Biochemist: The target is RNA 2',3'-cyclic phosphodiesterase from Clostridium.

Target sequence: MRVYITIDFEDKIEDYFDKITTNIKAHCTSGSFTRKNNFHMTIRFIGEADDLQITKIKEILDKSVLELSPFELLIANLGIFKRKKTNILWIGVEQNSVLSKLHKEITNLLIEAKIPFYDKLFMPHITLGRRVMFNEDSEDLNSLIQFEKFSIPVKAITLMASKEENGKFNGVPIYKVNLKNTTTCK

Starting minibinder sequence: MSLLFYVLEDALEDFSDEQQKSIMDFAREAYDENAKSPKSEVKLMGKVLDLVAKFIKKNYSDESAYEVSEDANDLLIAFSDGNVFGLEEKYKN

Structure prediction before any mutation:
């Protein structure tokens, strides 16, 4: 089973990302765009894992959040990764020491448990679209799309799986861990 | 022809032509070998994608293997959800 560790978003935040994506589509000739209910930020990609490894990953997620309260991320910018022929559209996140510490803790626990993963420089982002081709004069997203910085809450971490369901290839949550809720208000 | 090969072709965009050929040749061989056992097309695609990622990790880098695996996975999900724009003709069949 192919698995990856993510932060998911509340409906109102997904609505906003979907609105941004819809506005960007008006300036594109083609692309594969993230669906509203599928926006996420990948913390760590694992890949193929067996049932024993998945059990260990669930325990790692439980351990990684034991002393972690909900925190906030600041959405910083829209960006483009230019590829040879196409583009990847994304939303950037400002540097956050809590997120960096969480990523490092999960990574250390994966190493300790001898669970292989794909090592990559951690660059937090939310993918909006892949294989994007723009209309001829669309080089600056900020001139085309109004973007407002805002904070998003991180309240949970999800283990996602790429599974078959009804003959379709889907990303599905298979485990979710809530961050410790202190005595503060909802 | 499996949707996987169209997805991989696009995911390998930044590789050289020689690297793309090597990776695609491996992918075709892995697909044919794993198709001998009864399984769904989706399960077959998932298995081959994992084998391709391991091949790229062994021959190139962890970073390239991660990027191809994530890109191909996202595109397979987007096609299952019908959330593509202007690409439908390329991936039809």
């Amino acid at each position: 089973m192919r698995v990856y560790i993510t932060i998911d978003f509340e409906d109102k935040i997904e609505d906003y990302f979907d609105k941004i994506t819809t506005n960007i589509k008006a300036h594109c000739t083609s692309g594969s765009f993230t669906r509203k209910n599928n926006f996420h930020m990948t913390i760590r990609f694992i890949g193929e894992a067996d049932d024993l490894q998945i059990t260990k990953i669930k325990e790692i997620l439980d351990k990684s959040v034991l002393e972690l309260s909900p925190f906030e991320l600041l959405i910083a910018n829209l960006g483009i990764f230019k590829r040879k022929k196409t583009n990847i559209l994304w939303i950037g996140v400002e540097q956050n020491s809590v997120l960096s510490k969480l990523h490092k803790e999960i990574t250390n626990l994966l190493i300790e448990a001898k669970i292989p993963f794909y090592d990559k420089l951690f660059m937090p982002h939310i993918t909006l679209g892949r294989r994007v081709m723009f209309n001829e004069d669309s080089e600056d997203l900020n001139s085309l799309i109004q973007f407002e910085k805002f904070s998003i809450p991180v309240k949970a971490i999800t283990l996602m799986a790429s599974k078959e369901e009804n003959g379709k290839f889907n990303g599905v949550p298979i485990y979710k861990v809530n961050l410790k809720n202190t005595t503060t208000c909802k | 022809m499996s949707l996987l090969f169209y997805v991989l072709e696009d995911a390998l965009e930044d590789f050289s032509d020689e690297q793309q050929k090597s990776i695609m040749d491996f992918a075709r061989e892995a697909y044919d070998e794993n198709a001998k056992s009864p399984k769904s097309e989706v399960k077959l695609m998932g298995k081959v994608l994992d084998l391709v990622a391991k091949f790229i990790k062994k021959n190139y880098s962890d970073e390239s293997a991660y990027e191809v695996s994530e890109d191909a996975n996202d595109l397979l999900i987007a096609f299952s959800d019908g959330n593509v724009f202007g690409l439908e003709e390329k991936y039809k069949n």

Structural biologist: Every structure and binding outcome here is a computer prediction, not a measurement.

Biochemist: What happens with Tyr66 to Lys, in the binder's fourth helix?

Structural biologist: It is predicted to be severely damaging. Tyr66 rests against the target's Phe45, Tyr118 and Lys120, whereas the mutant cannot be reliably placed on the target. Lysine probably suits this partly aromatic patch poorly and may repel Lys120. The starting sequence remains the working design.

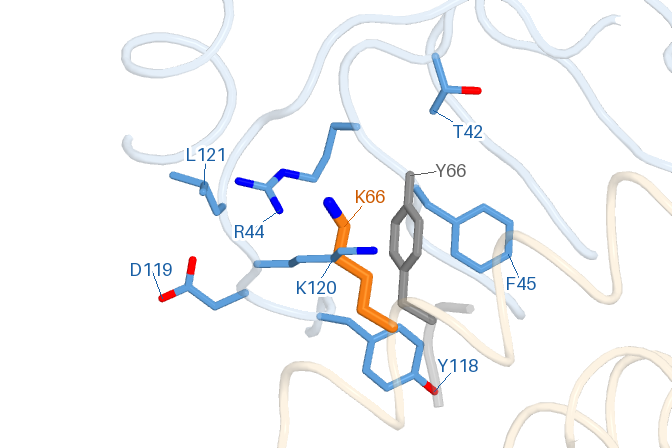
Tyr66 to Lys, with the old side chain gray, the new one orange, and target residues, including Phe45, Tyr118 and Lys120, blue. Throughout, dashed lines are the polar contacts of just the one model drawn; a bond that most other predictions lack is treated as absent in the text.

Biochemist: And Phe85 to Leu, in the loop after that helix?

Structural biologist: This substitution is predicted to be advantageous, and joins the working design. Leucine keeps the contacts with target Thr29, Ser30 and Phe33 and the backbone hydrogen bond to Gly31, and adds Cys28. A smaller hydrophobic group may fit more snugly. Elsewhere, binder Glu63 now touches target Lys120.

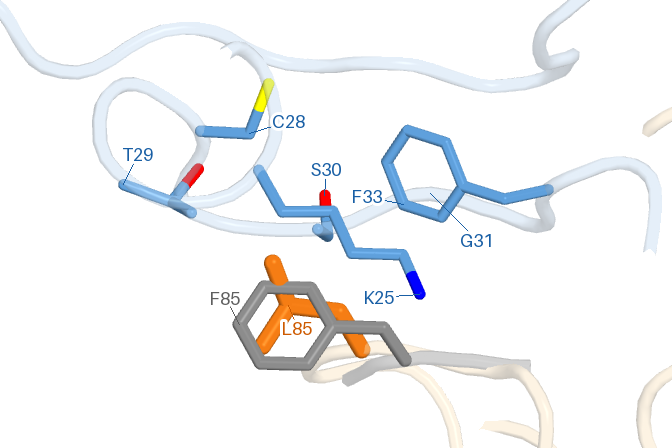
Phe85 to Leu beside target Cys28, Thr29, Ser30 and Phe33.

Biochemist: What about Glu13 to Ser, in the loop after the first helix?

Structural biologist: It is predicted to be damaging. Glutamate lies along target residues Arg83 through Thr86, hydrogen bonding to three backbone positions and the Thr86 side chain. Serine merely touches Lys84, and seems too short to sustain that network.

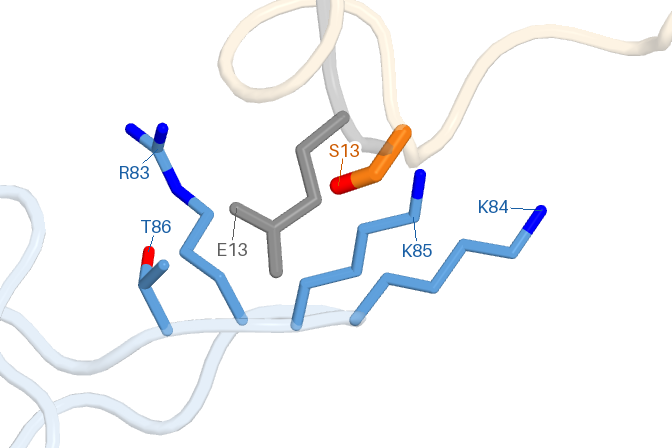
Glu13 to Ser beside target Arg83 through Thr86.

Biochemist: How do Asp62 to Gln and Asp71 to Thr fare together, in the fourth helix?

Structural biologist: The pair is predicted to be tolerated, without benefit, so neither is kept. Gln62 retains the hydrogen bond to target Asp119's backbone. Thr71 trades a salt bridge with target Arg83 for a hydrogen bond to Arg130, while binder Glu13 pairs with that freed arginine, perhaps compensating.

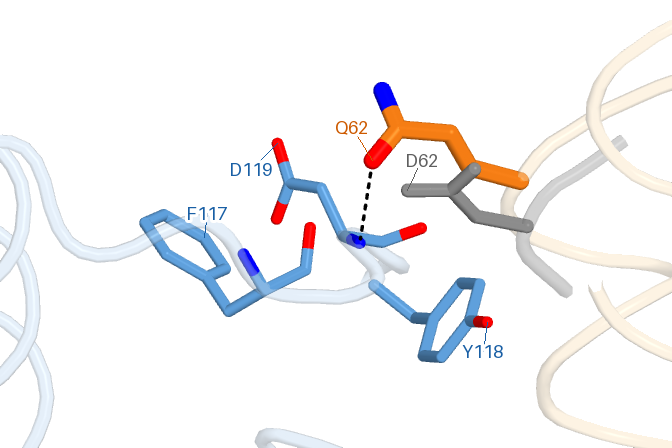
Asp62 to Gln beside target Tyr118 and Asp119.

Biochemist: What does Glu13 to Asp do?

Structural biologist: This mutant is predicted to be damaging. Aspartate still reaches target Arg83 and Lys84 but loses Lys85 and Thr86. Since the charge is unchanged, glutamate's extra length appears to matter.

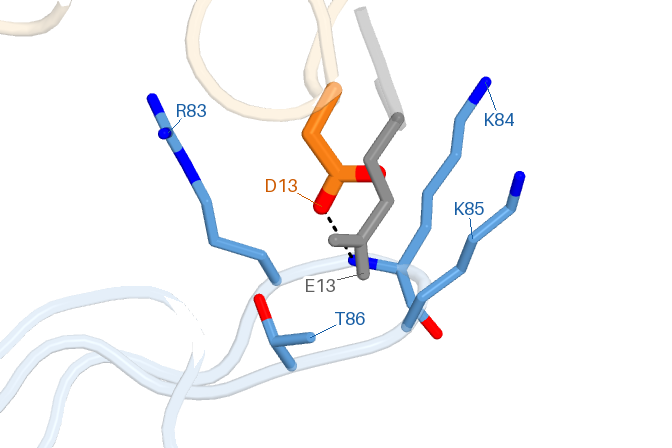
Glu13 to Asp near target Arg83 through Thr86.

Biochemist: And Asp50 to Glu, in the third helix?

Structural biologist: It is predicted to be damaging. Aspartate forms a salt bridge with target Arg2 while sitting near the negative Glu48. Glutamate loses the bridge and presses against Glu48, probably leaving repulsion with less to offset it.

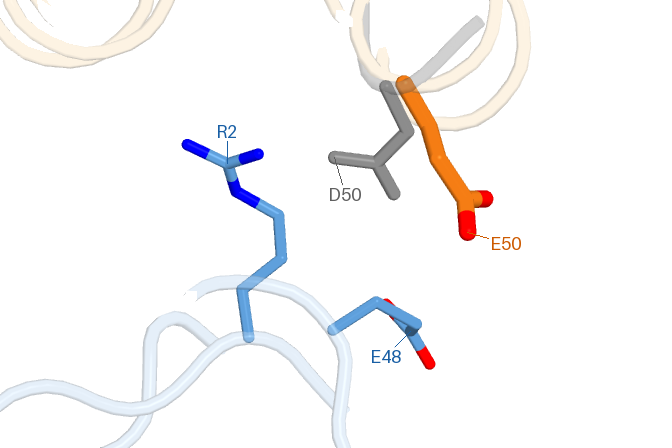
Asp50 to Glu near target Arg2 and Glu48.

Biochemist: What about Asp14 to Lys, back in the early loop?

Structural biologist: The charge reversal is predicted to be damaging. Aspartate pairs with target Arg83 and hydrogen bonds to the Lys84 backbone. Lysine finds no lasting partner, and binder Ala11 and Phe15 lose their backbone hydrogen bonds to the target too. This basic stretch probably repels it.

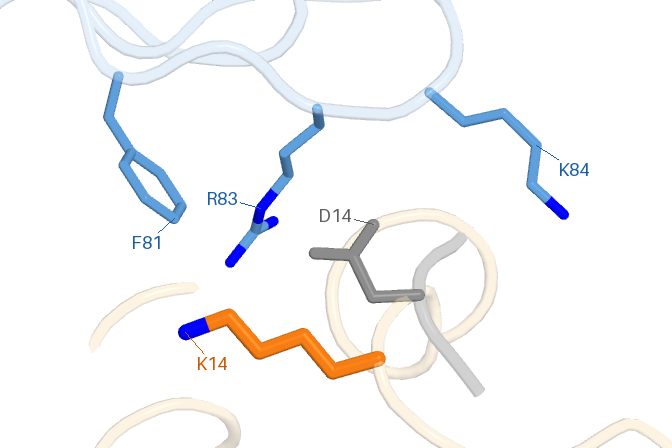
Asp14 to Lys beside target Phe81, Arg83 and Lys84.

Biochemist: And Ser80 to Asp, late in the fourth helix?

Structural biologist: It is predicted to be tolerated, making little difference, so serine stays. Aspartate keeps the contact with target Lys168 and adds a hydrogen bond to the Phe169 backbone, which brings no evident gain.

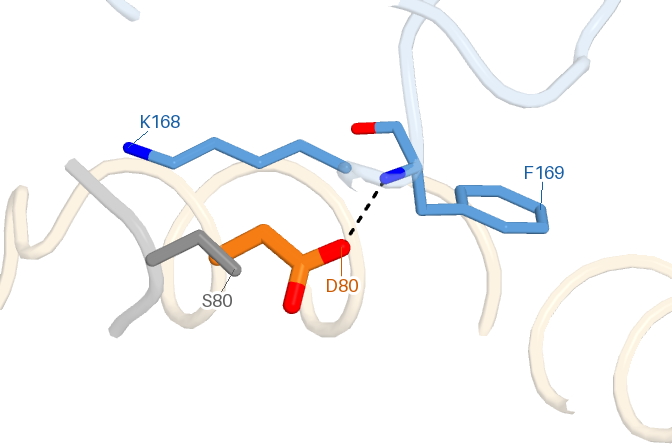
Ser80 to Asp beside target Lys168 and Phe169.

Biochemist: In the same helix, what of Asp74 to Leu with Asp81 to Glu?

Structural biologist: Together they are predicted to be severely damaging. Asp74 forms a salt bridge with target Arg130, and Asp81 with target Arg35 and Lys168, but the mutant has no dependable binding arrangement. Losing the charge at 74 is a plausible cause, though neither substitution is tested alone.

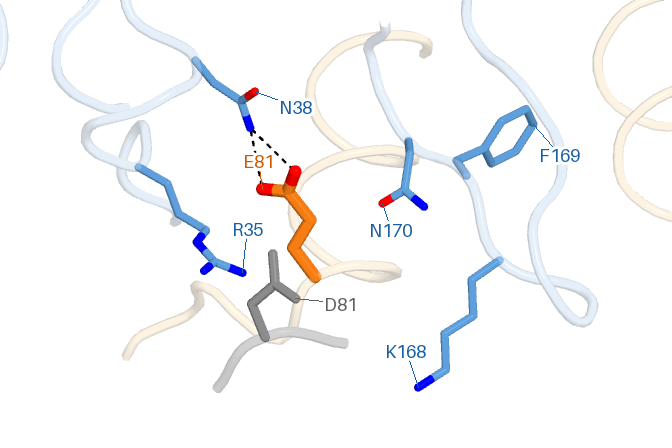
Asp81 to Glu near target Arg35 and Lys168.

Biochemist: How about Leu87 to Asn, in the binder's tail loop?

Structural biologist: That is predicted to be damaging. Leucine lies across target Ser30, Gly31 and Ser32, while asparagine makes no persistent contact. A nonpolar side chain apparently covers this strand better.

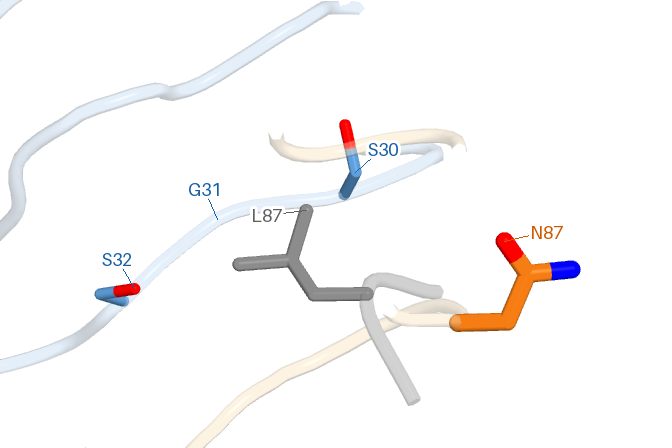
Leu87 to Asn beside target Ser30, Gly31 and Ser32.

Biochemist: And Asp62 to Ala?

Structural biologist: It too is predicted to be damaging. Alanine only grazes target Tyr118 and loses the hydrogen bond to the Asp119 backbone. Glutamine preserves that bond, suggesting that it matters more than the charge.

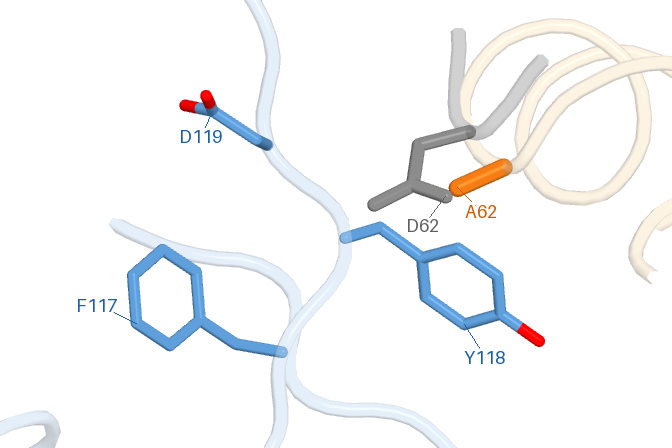
Asp62 to Ala beside target Tyr118 and Asp119.

Biochemist: What about Lys43 to Asp, in the third helix, with Asp71 to Glu?

Structural biologist: This mutant is predicted to be advantageous, and both substitutions enter the working design. Lys43 only brushes target Glu164, and its replacement has no stable contact. Glu71 keeps the salt bridge to target Arg83 and adds one to Arg130. That may explain the gain, but the two effects cannot be separated.

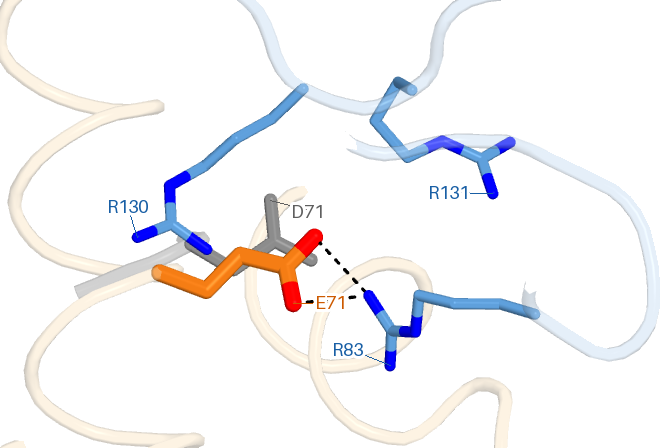
Asp71 to Glu among target Arg83, Arg130 and Arg131.

Biochemist: What then happens with Glu71 to Asn?

Structural biologist: It is predicted to be damaging, so glutamate stays. Asparagine hydrogen bonds to target Arg130, but both salt bridges disappear. This supports the idea that a long acidic side chain is useful between these arginines.

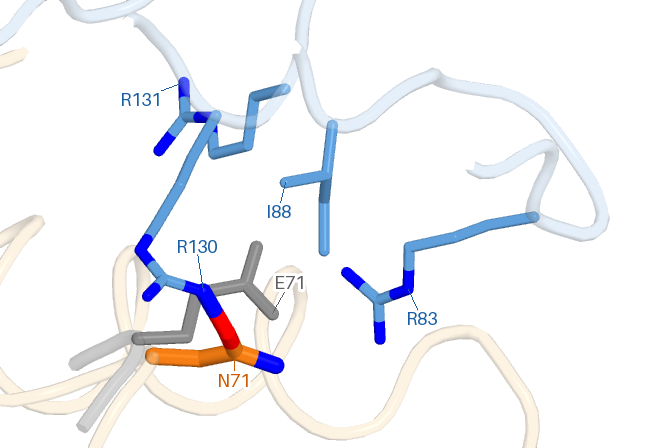
Glu71 to Asn among target Arg83, Arg130 and Arg131.

Biochemist: And Glu70 to Asn with Leu76 to Thr, both in the fourth helix?

Structural biologist: The combination is predicted to be severely damaging. Position 70 gives up its salt bridge with target Arg130 and touches Phe45 instead. Thr76 still meets target Phe169, but offers less hydrophobic surface than leucine. Either change could contribute.

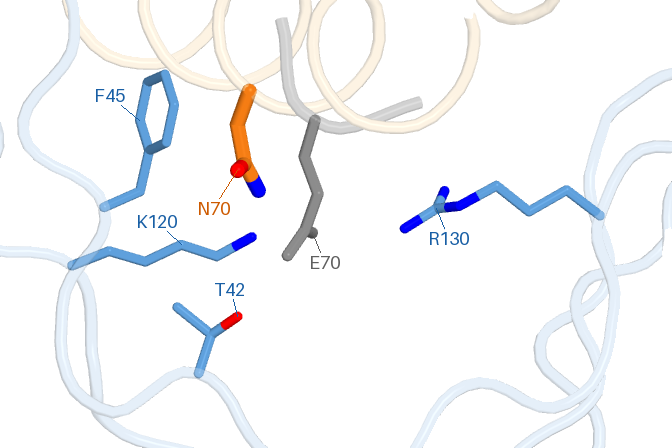
Glu70 to Asn near target Phe45 and Arg130.

Biochemist: What about Asn73 to Asp, between those positions?

Structural biologist: It is predicted to be advantageous, and is carried forward. The hydrogen bond to target Arg2 becomes a salt bridge, and the one to Ser162 survives, although contact with Phe169 is lost. Adding charge with little change of shape probably suits this site.

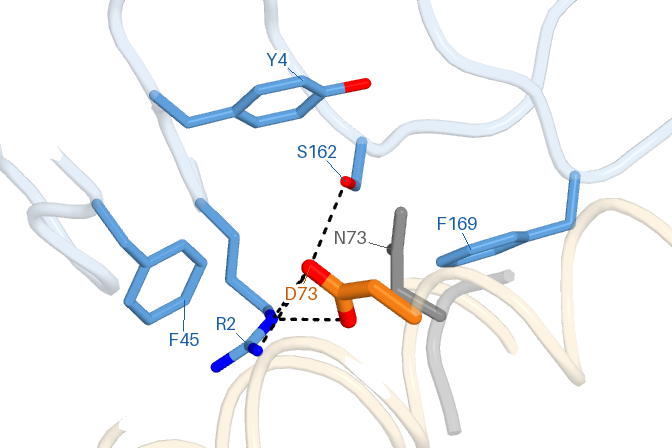
Asn73 to Asp near target Arg2, Ser162 and Phe169.

Biochemist: How does Asp62 to Ser fare?

Structural biologist: Serine is predicted to be tolerated, about level with aspartate, which stays. It loses some packing but retains the hydrogen bond to target Asp119's backbone, again suggesting that this bond is what counts.

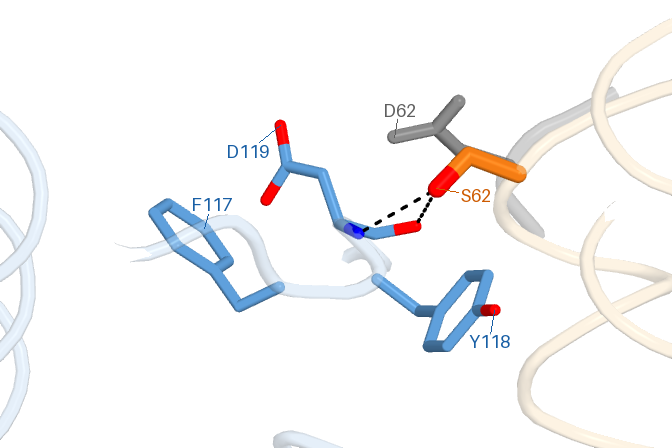
Asp62 to Ser beside target Tyr118 and Asp119.

Biochemist: And Glu13 to Asp combined with Leu76 to Asn?

Structural biologist: This mutant is predicted to be severely damaging. Position 13 loses target Lys85, Thr86 and a salt bridge that the working design makes with Arg131. Asn76 still touches target Phe169, but is polar. Asp13 alone costs less in an earlier working design, hinting that losing leucine adds to the harm.

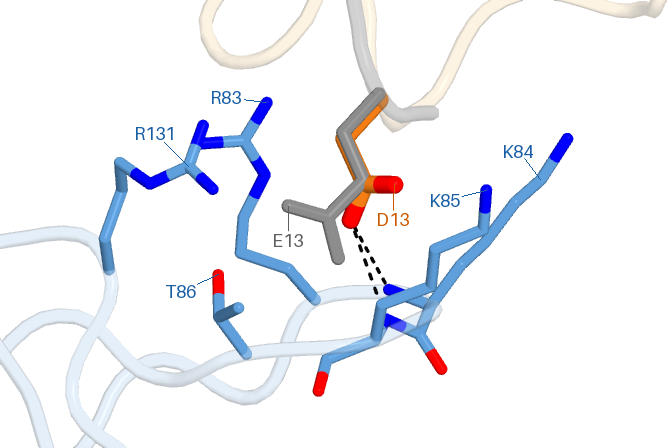
Glu13 to Asp near target Arg83 through Thr86 and Arg131.

Biochemist: What does Ser80 to Gln do?

Structural biologist: It is predicted to be advantageous, and is kept. In this working design, serine already touches target Phe169 and hydrogen bonds to its backbone. Glutamine does both and also reaches Lys168. Its length may let it lie against both residues, which aspartate does not.

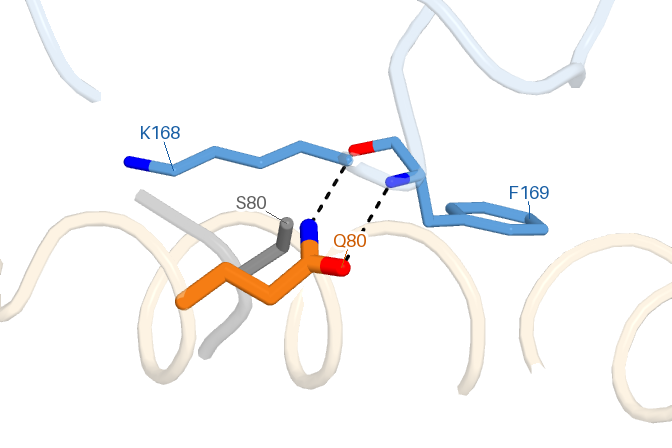
Ser80 to Gln beside target Lys168 and Phe169.

Biochemist: Which design is best overall?

Structural biologist: The one carrying Lys43 to Asp, Asp71 to Glu, Asn73 to Asp, Ser80 to Gln and Phe85 to Leu. Its predicted binding is far better than the starting design's, and its interface is modelled with confidence.

Final sequence: MSLLFYVLEDALEDFSDEQQKSIMDFAREAYDENAKSPKSEVDLMGKVLDLVAKFIKKNYSDESAYEVSEEADDLLIAFQDGNVLGLEEKYKN

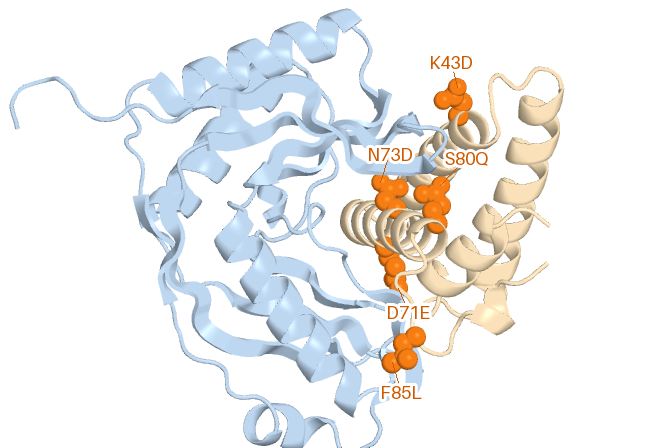
The final complex, with the target pale blue, the binder pale orange, and side chains that differ from the start as orange spheres.

Biochemist: So what does this target want from a binder?

Structural biologist: The predictions favor acidic side chains that reach its basic patches. Binder Glu13 and Asp14 hold the target's loop from Arg83 to Thr86. Along the binder's fourth helix, Glu70, Glu71 and Asp74 surround target Arg130, while Asp73 pairs with target Arg2 and Asp81 with target Arg35 and Lys168. Positions 70, 74 and 81 change only in double mutants, so their individual importance is less certain.

They also favor an aromatic side chain at binder position 66, leucines at 85, 87 and probably 76, a hydrogen-bonding side chain at 62, and glutamine at 80. They disfavor lysine at 14 or 66, shortening Glu13, lengthening Asp50, alanine at 62, and asparagine at 71 or 87. Matching charge appears to help most when the side chain's length also fits the site.